Biochemist: The target is a LexA family transcriptional regulator from Gloeobacterales.

Target sequence: MKEREATVVAVSTIAHGQGHAFPLFGARPAAGFPSPADNFLEDEVALDDLVEHPAATFLVRVSGLSMAPTVWDRDLLLVDRALEPKDGDVLVVALGGELVVKRLQLALGCAQLVSDNSAYPAVKLDDGAEAVCWGVAIYAIRPLR

Starting minibinder: LKKRVKIEWLDPNGKPIETSEEYLRLFKEAREEWERKNGPMTDKQLFEFISSYPGSTIYVEDQ

Co-folded model of the target and the binder:
Amino acid sequence: MKEREATVVAVSTIAHGQGHAFPLFGARPAAGFPSPADNFLEDEVALDDLVEHPAATFLVRVSGLSMAPTVWDRDLLLVDRALEPKDGDVLVVALGGELVVKRLQLALGCAQLVSDNSAYPAVKLDDGAEAVCWGVAIYAIRPLR
Amino acid sequence: LKKRVKIEWLDPNGKPIETSEEYLRLFKEAREEWERKNGPMTDKQLFEFISSYPGSTIYVEDQ
């Protein structure tokens, strides 16, 4: 099997007004004795609540393993195009005619796009290269079945 | 000379946009105008539209 850069292979919008709220069961370890867990419901959460900028946020499907273990083949990413990239963010960037997934590393006077899979080399921006950031990935949604 | 990393929001013509809020407004307006003229985007049209409307650009420049 040939390994490939983690690339975007599909894009979709987020449906509005159709989101279901799901119970969120939170059990932070309490100081002292644990209590029975019959009522750990913190609140209900709609997936839309995770989105700060609905008009600029999209689902993308990823193919490839260069961002493993953070992003796996067939993951969906929730990508916000209105967020400013920051050090450590996972980005969708345009490189070589493809949209690829990389982690941004910023240092004094330097920028790199790294793959979380150490088998893949970093891309430095130090020689006048530009990276067009398609968006900032804020969640990965992994099919487990 | 000392290098610095810049991150800028650019419109499709490469003109700087000052804030992420202004970028969001312009992107939303461009998307709404497209759909007003053409109807709802298919997923393929959406991908092409998003890809043709750049977000932010990361680069290193000499000061």

Every structure and binding outcome here is a computed prediction rather than an experimental measurement.

Could V5Q, in the binder's first strand, weaken the interaction with the target?

Structural biologist: Unlikely; predicted binding stays similar. Valine rests against target L106, C110 and A111. Glutamine keeps L106 and hydrogen bonds to the backbone of target A107 and G109, while binder V60 takes over C110 and A111. The exchange seems to balance out, and the parent sequence stays.

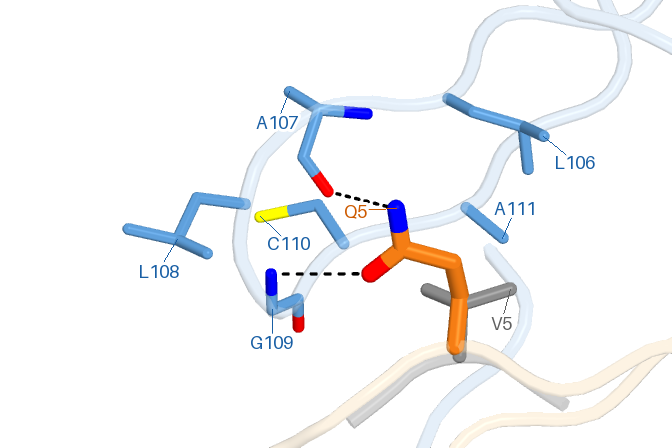
V5Q near target L106, A107 and G109, with the old side chain gray, the new one orange and target residues blue. The close-ups each come from a single predicted structure, whose polar contacts are dashed; the text follows the consensus of the predictions, so the two can differ.

Biochemist: Do K28E, R31A and I58L together give a gain in affinity?

Structural biologist: No, they reduce predicted affinity and are dropped. In the parent's first helix, K28 touches target A55 and R31 hydrogen bonds to its backbone, which alanine's side chain cannot do. In the second strand, I58 nestles against target P85, L104 and L125, where leucine's different branching might fit poorly. The candidate cannot be placed reliably on the target, and no single mutation can be blamed.

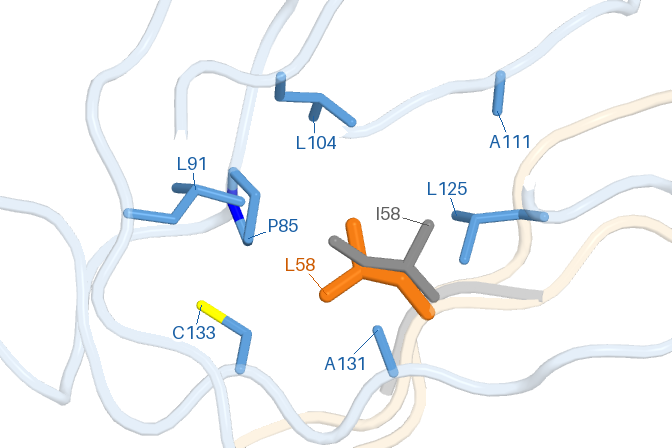
I58L among target P85, L104 and L125.

Biochemist: If we introduced K3R, should we expect the binder to improve?

Structural biologist: No, expect no meaningful change. This first-strand lysine only grazes target G109. Arginine keeps the positive charge and lies more fully against that glycine, apparently to little effect. We keep lysine.

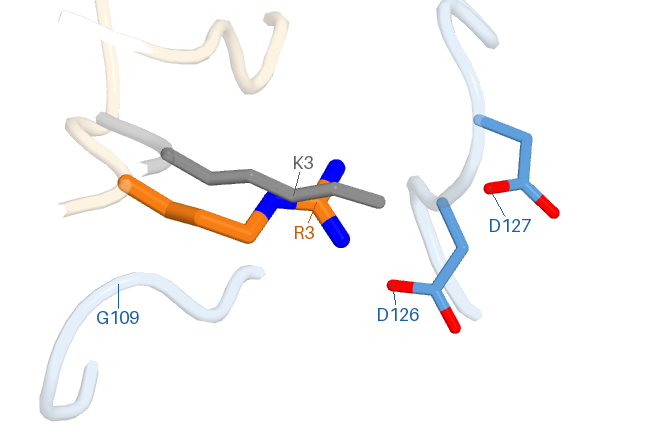
K3R beside target G109 and D127.

Biochemist: Is Y53F harmful or helpful to the complex?

Structural biologist: Neither; it is predicted to be roughly neutral. This binder loop residue hydrogen bonds to target R81 through its backbone, so the bond survives removal of the hydroxyl. Elsewhere, target D127 gains a salt bridge with binder K3 but also comes near the like-charged binder D62. The parent sequence is unchanged.

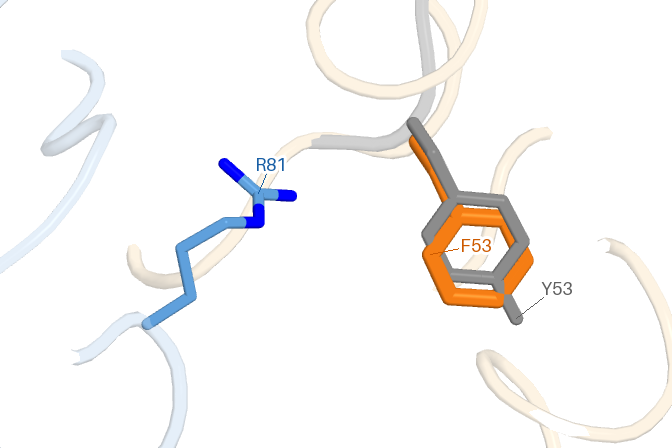
Y53F next to target R81.

Biochemist: Does binding survive I7V intact?

Structural biologist: Yes, it is predicted to remain intact, though with no gain to carry forward. Both side chains lean on target P85 from the first strand, so isoleucine's extra carbon seems dispensable.

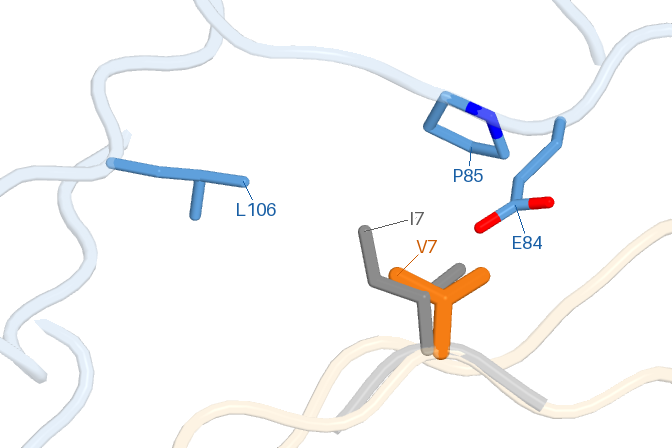
I7V beside target P85.

Biochemist: Could V5A weaken the interaction?

Structural biologist: Unlikely; it should stay similar. Alanine only brushes target L106, C110 and A111, where valine sits snugly. New contacts may compensate, including binder V60 with target A111 and a salt bridge from binder K3 to target D127. Valine stays, but the position looks tolerant.

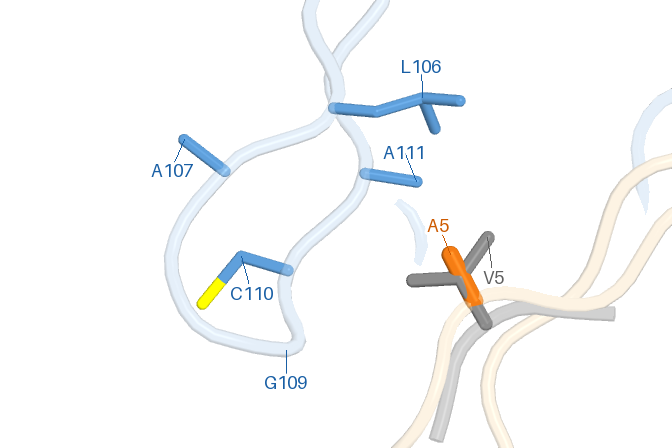
V5A facing target L106, C110 and A111.

Biochemist: Does pairing Y53F with G55S give a gain in affinity?

Structural biologist: Yes, predicted affinity improves, and this becomes the parent sequence. Binder F53 keeps the backbone bond to target R81. The loop glycine hardly reaches target R81 and C133, whereas serine settles against R81 and hydrogen bonds to the C133 backbone through both its backbone and its side chain. Since Y53F alone is neutral, G55S probably supplies the gain, perhaps by steadying the entry to the binder's second strand.

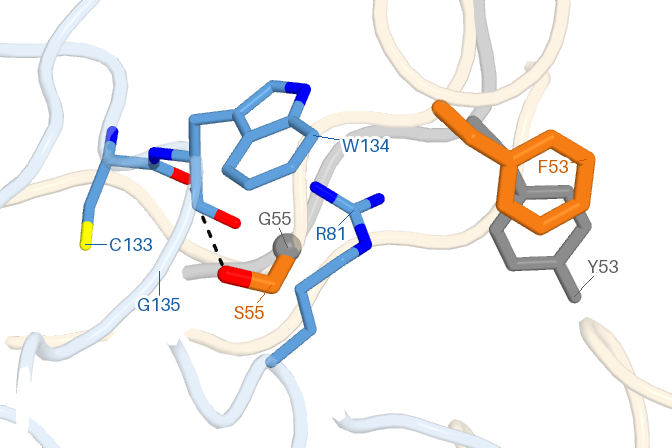
G55S and Y53F near target R81 and C133.

Biochemist: If we introduced D43N and S56G, should we expect an improvement?

Structural biologist: No, expect a decline, so neither is kept. Binder D43, in the second helix, makes only glancing contact with target V11. Binder S56 pairs backbone to backbone with target C133, and glycine's flexibility could loosen that pairing. That is only an inference, since the mutations come together and the modelled complex is uncertain.

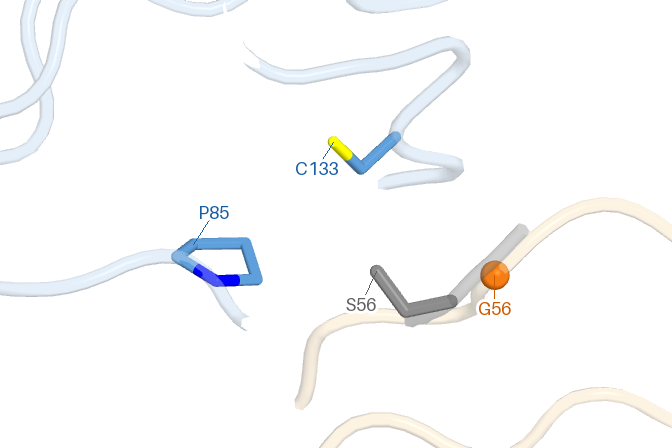
S56G beside target P85 and C133.

Biochemist: Are K3N, I58M and Y59R together harmful or helpful?

Structural biologist: Harmful, by prediction, and the parent sequence stands. In it, K3 forms a salt bridge with target D127, I58 fits against target P85, L104 and L125, and Y59 lies on target E130. The candidate removes a charge, swaps a branched side chain for a flexible one and gives up an aromatic ring. Without a dependable binding arrangement, I cannot say which matters.

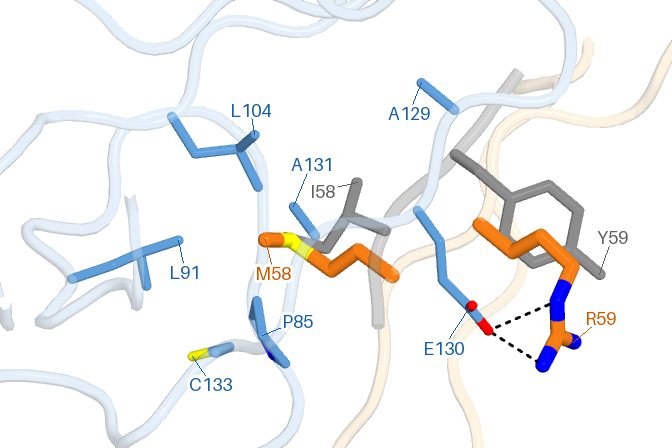
I58M and Y59R near target P85, L104 and E130.

Biochemist: Does binding survive F53L intact?

Structural biologist: Yes, the prediction is about the same, and phenylalanine stays. Leucine preserves the backbone bond to target R81, suggesting that a ring is unnecessary here. Nearby, binder I50 gains contact with target V11 but loses its own backbone bond to R81.

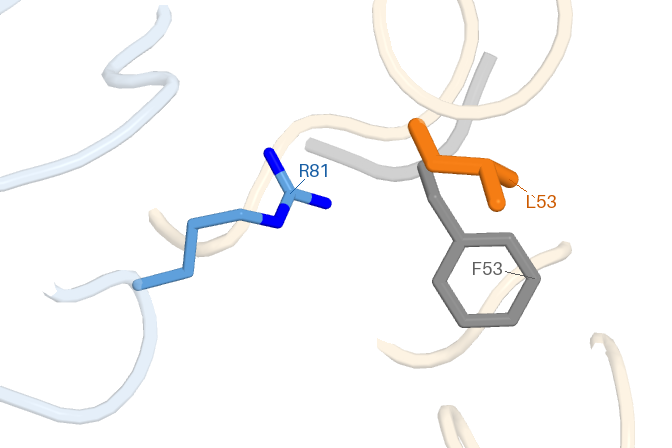
F53L next to target R81.

Biochemist: Could P54Y with V60W weaken the interaction?

Structural biologist: Yes, they likely weaken it, and both are discarded. Binder P54 rests on target V132 and restricts the loop's shape, while binder V60 skims target residues including C110, A111 and L125. Losing proline's rigidity or crowding in a tryptophan could each hurt, but no trustworthy complex emerges to tell them apart.

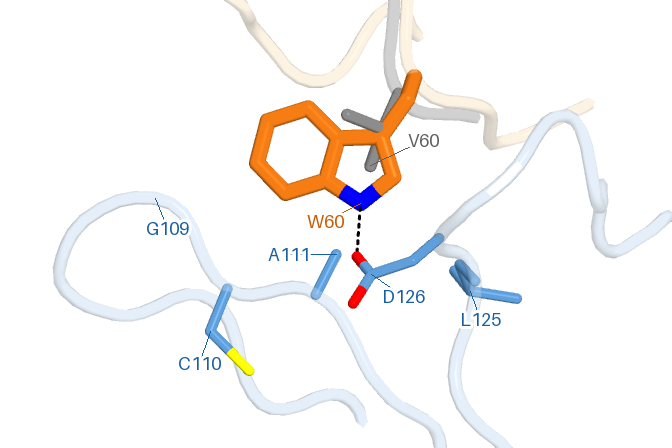
V60W near target C110, A111 and L125.

Biochemist: Do K3V and I50V together give a gain in affinity?

Structural biologist: No, computed affinity falls, so we keep the parent sequence. Valine at binder position 3 cannot form lysine's salt bridge with target D127. Binder I50, in the second helix, fits against target F58, R81 and W134, and a shorter side chain might leave a gap. The candidate's placement is unclear, so either mutation could be responsible.

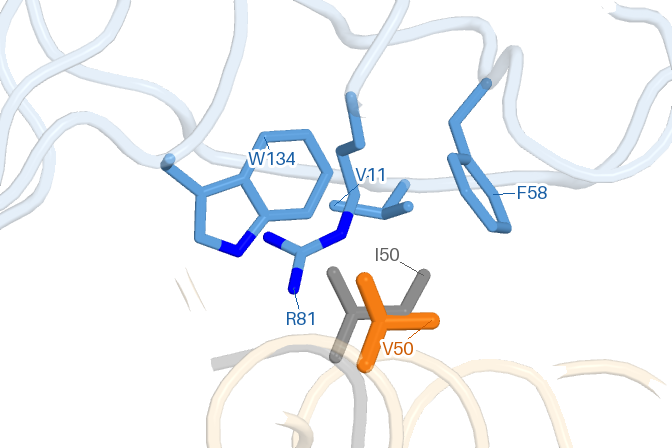
I50V among target F58, R81 and W134.

Biochemist: If we introduced S56E, should we expect the binder to improve?

Structural biologist: No, expect a decline; it is not adopted. Serine pairs with the backbone of target C133, while the glutamate candidate finds no convincing way to dock. Target E84 and P85 are close by, so a negative charge may be unwelcome beside an acid and a nonpolar ring.

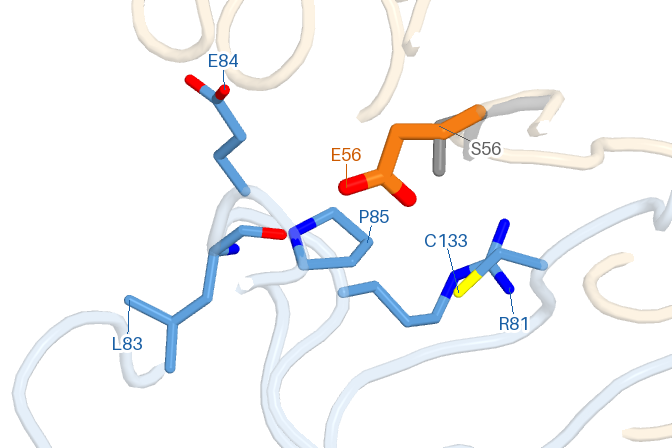
S56E near target E84, P85 and C133.

Biochemist: Is L24D harmful or helpful to the complex?

Structural biologist: Helpful, with a large predicted gain, and it joins the parent sequence. This first-helix leucine simply touches target A55. Aspartate keeps that contact, adds target H53, and hydrogen bonds to the backbone of target A55 and A56. A carboxylate is well suited to accepting bonds from a loop's exposed amides, which probably explains the gain. Binder S20 also bonds to the backbone of target A82, although binder S55 loses its side-chain bond to target C133.

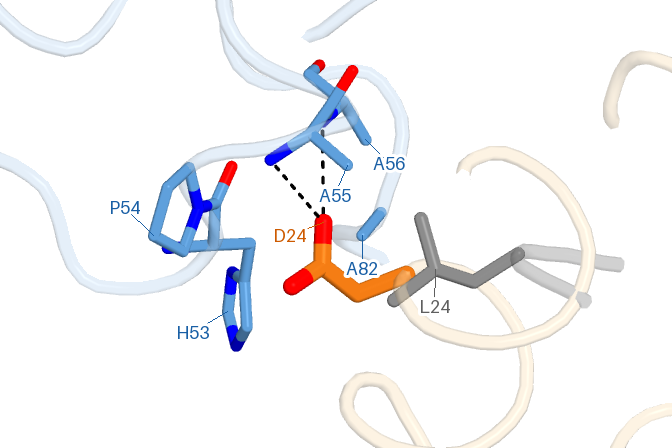
L24D against target H53, A55 and A56.

Biochemist: Does binding survive W9R, L10S and S20A intact?

Structural biologist: Yes, and it is predicted to improve, so all three are carried forward. In the first strand, tryptophan lies across target A82, L83 and E84; arginine instead hydrogen bonds to the backbone of target R81 and A82, plausibly satisfying exposed carbonyls. Neither leucine nor serine at binder position 10 has lasting target contact. Binder A20 still touches target H53 and A82 but lacks serine's hydrogen bond. Arginine is a tempting explanation, but it is not tested alone.

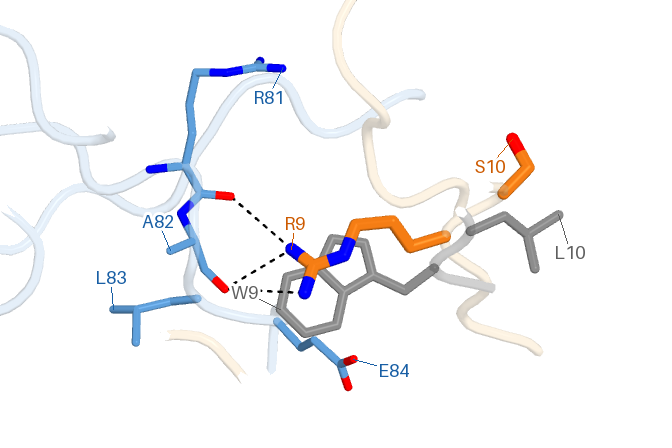
W9R and L10S, with target R81, A82, L83 and E84.

Biochemist: Could S56F weaken the interaction?

Structural biologist: Unlikely; it should strengthen it, and this becomes the parent sequence. Serine touches target P85, while phenylalanine spreads over target L83, E84 and P85 and keeps the backbone pairing with C133. The ring probably buries more surface without bringing a charge near E84, as glutamate would. Binder S55 gains a hydrogen bond to target R81, while binder R9 loses its bond to that residue's backbone.

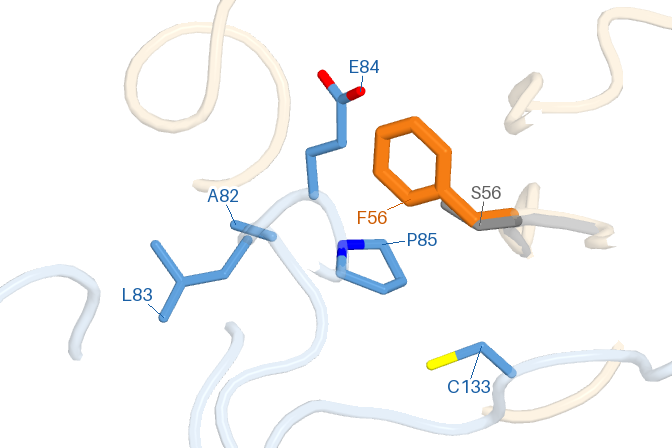
S56F beside target L83, E84, P85 and C133.

Biochemist: Do R9W and F56N together give a gain in affinity?

Structural biologist: No, they reduce predicted affinity and are not kept. Tryptophan touches target A82 but loses arginine's hydrogen bond to it. Asparagine retains target P85 and the C133 pairing but gives up L83 and E84. Neither residue now covers that stretch, which may explain the decline, though their effects cannot be separated.

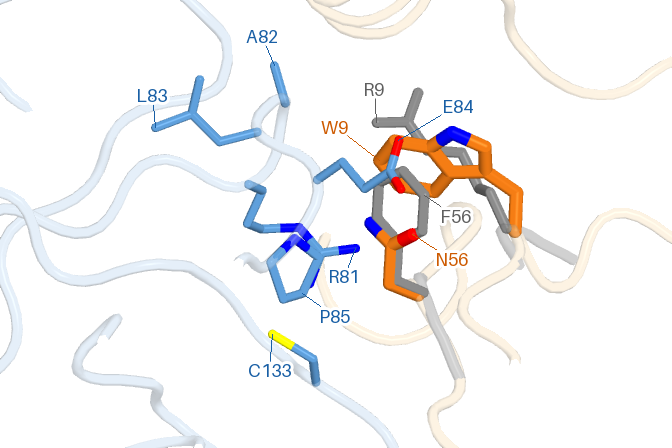
F56N and R9W near target A82, L83, E84 and P85.

Biochemist: Which design is best overall?

Structural biologist: The one carrying W9R, L10S, S20A, L24D, Y53F, G55S and S56F. Its modelled interface is confident, and it is predicted to bind far better than the start.

Final sequence: LKKRVKIERSDPNGKPIETAEEYDRLFKEAREEWERKNGPMTDKQLFEFISSFPSFTIYVEDQ

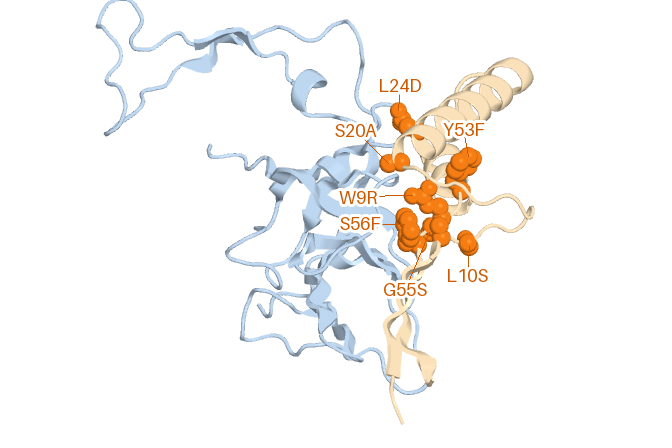
The final complex, with the target pale blue, the binder pale orange and side chains that differ from the start as orange spheres.

Biochemist: What does this target want from a binder?

Structural biologist: The predictions favor a strand that pairs with the backbone of target A131 and C133, with an aromatic ring at binder position 56 covering target L83 to P85. Hydrophobic side chains supply further packing: binder I58 against target P85, L104 and L125, binder F47 against target V11, L99 and W134, and binder F27 and I50 against target F58.

They also favor polar side chains that reach the target's loops. Aspartate at binder position 24, bonding to the backbone of target A55 and A56, gives the largest predicted gain. Serine at binder position 55 appears useful beside target R81, and arginine at 9 bonds to the backbone of target A82, though its own contribution is less certain. Binder positions 3, 5, 7 and 53 tolerate the single mutations tried.

The clearest thing to avoid is glutamate at binder position 56. Glycine or asparagine there, valine at 50, leucine or methionine at 58, and bulky rings at 54 and 60 also call for caution, but each is predicted to fare worse only alongside other mutations.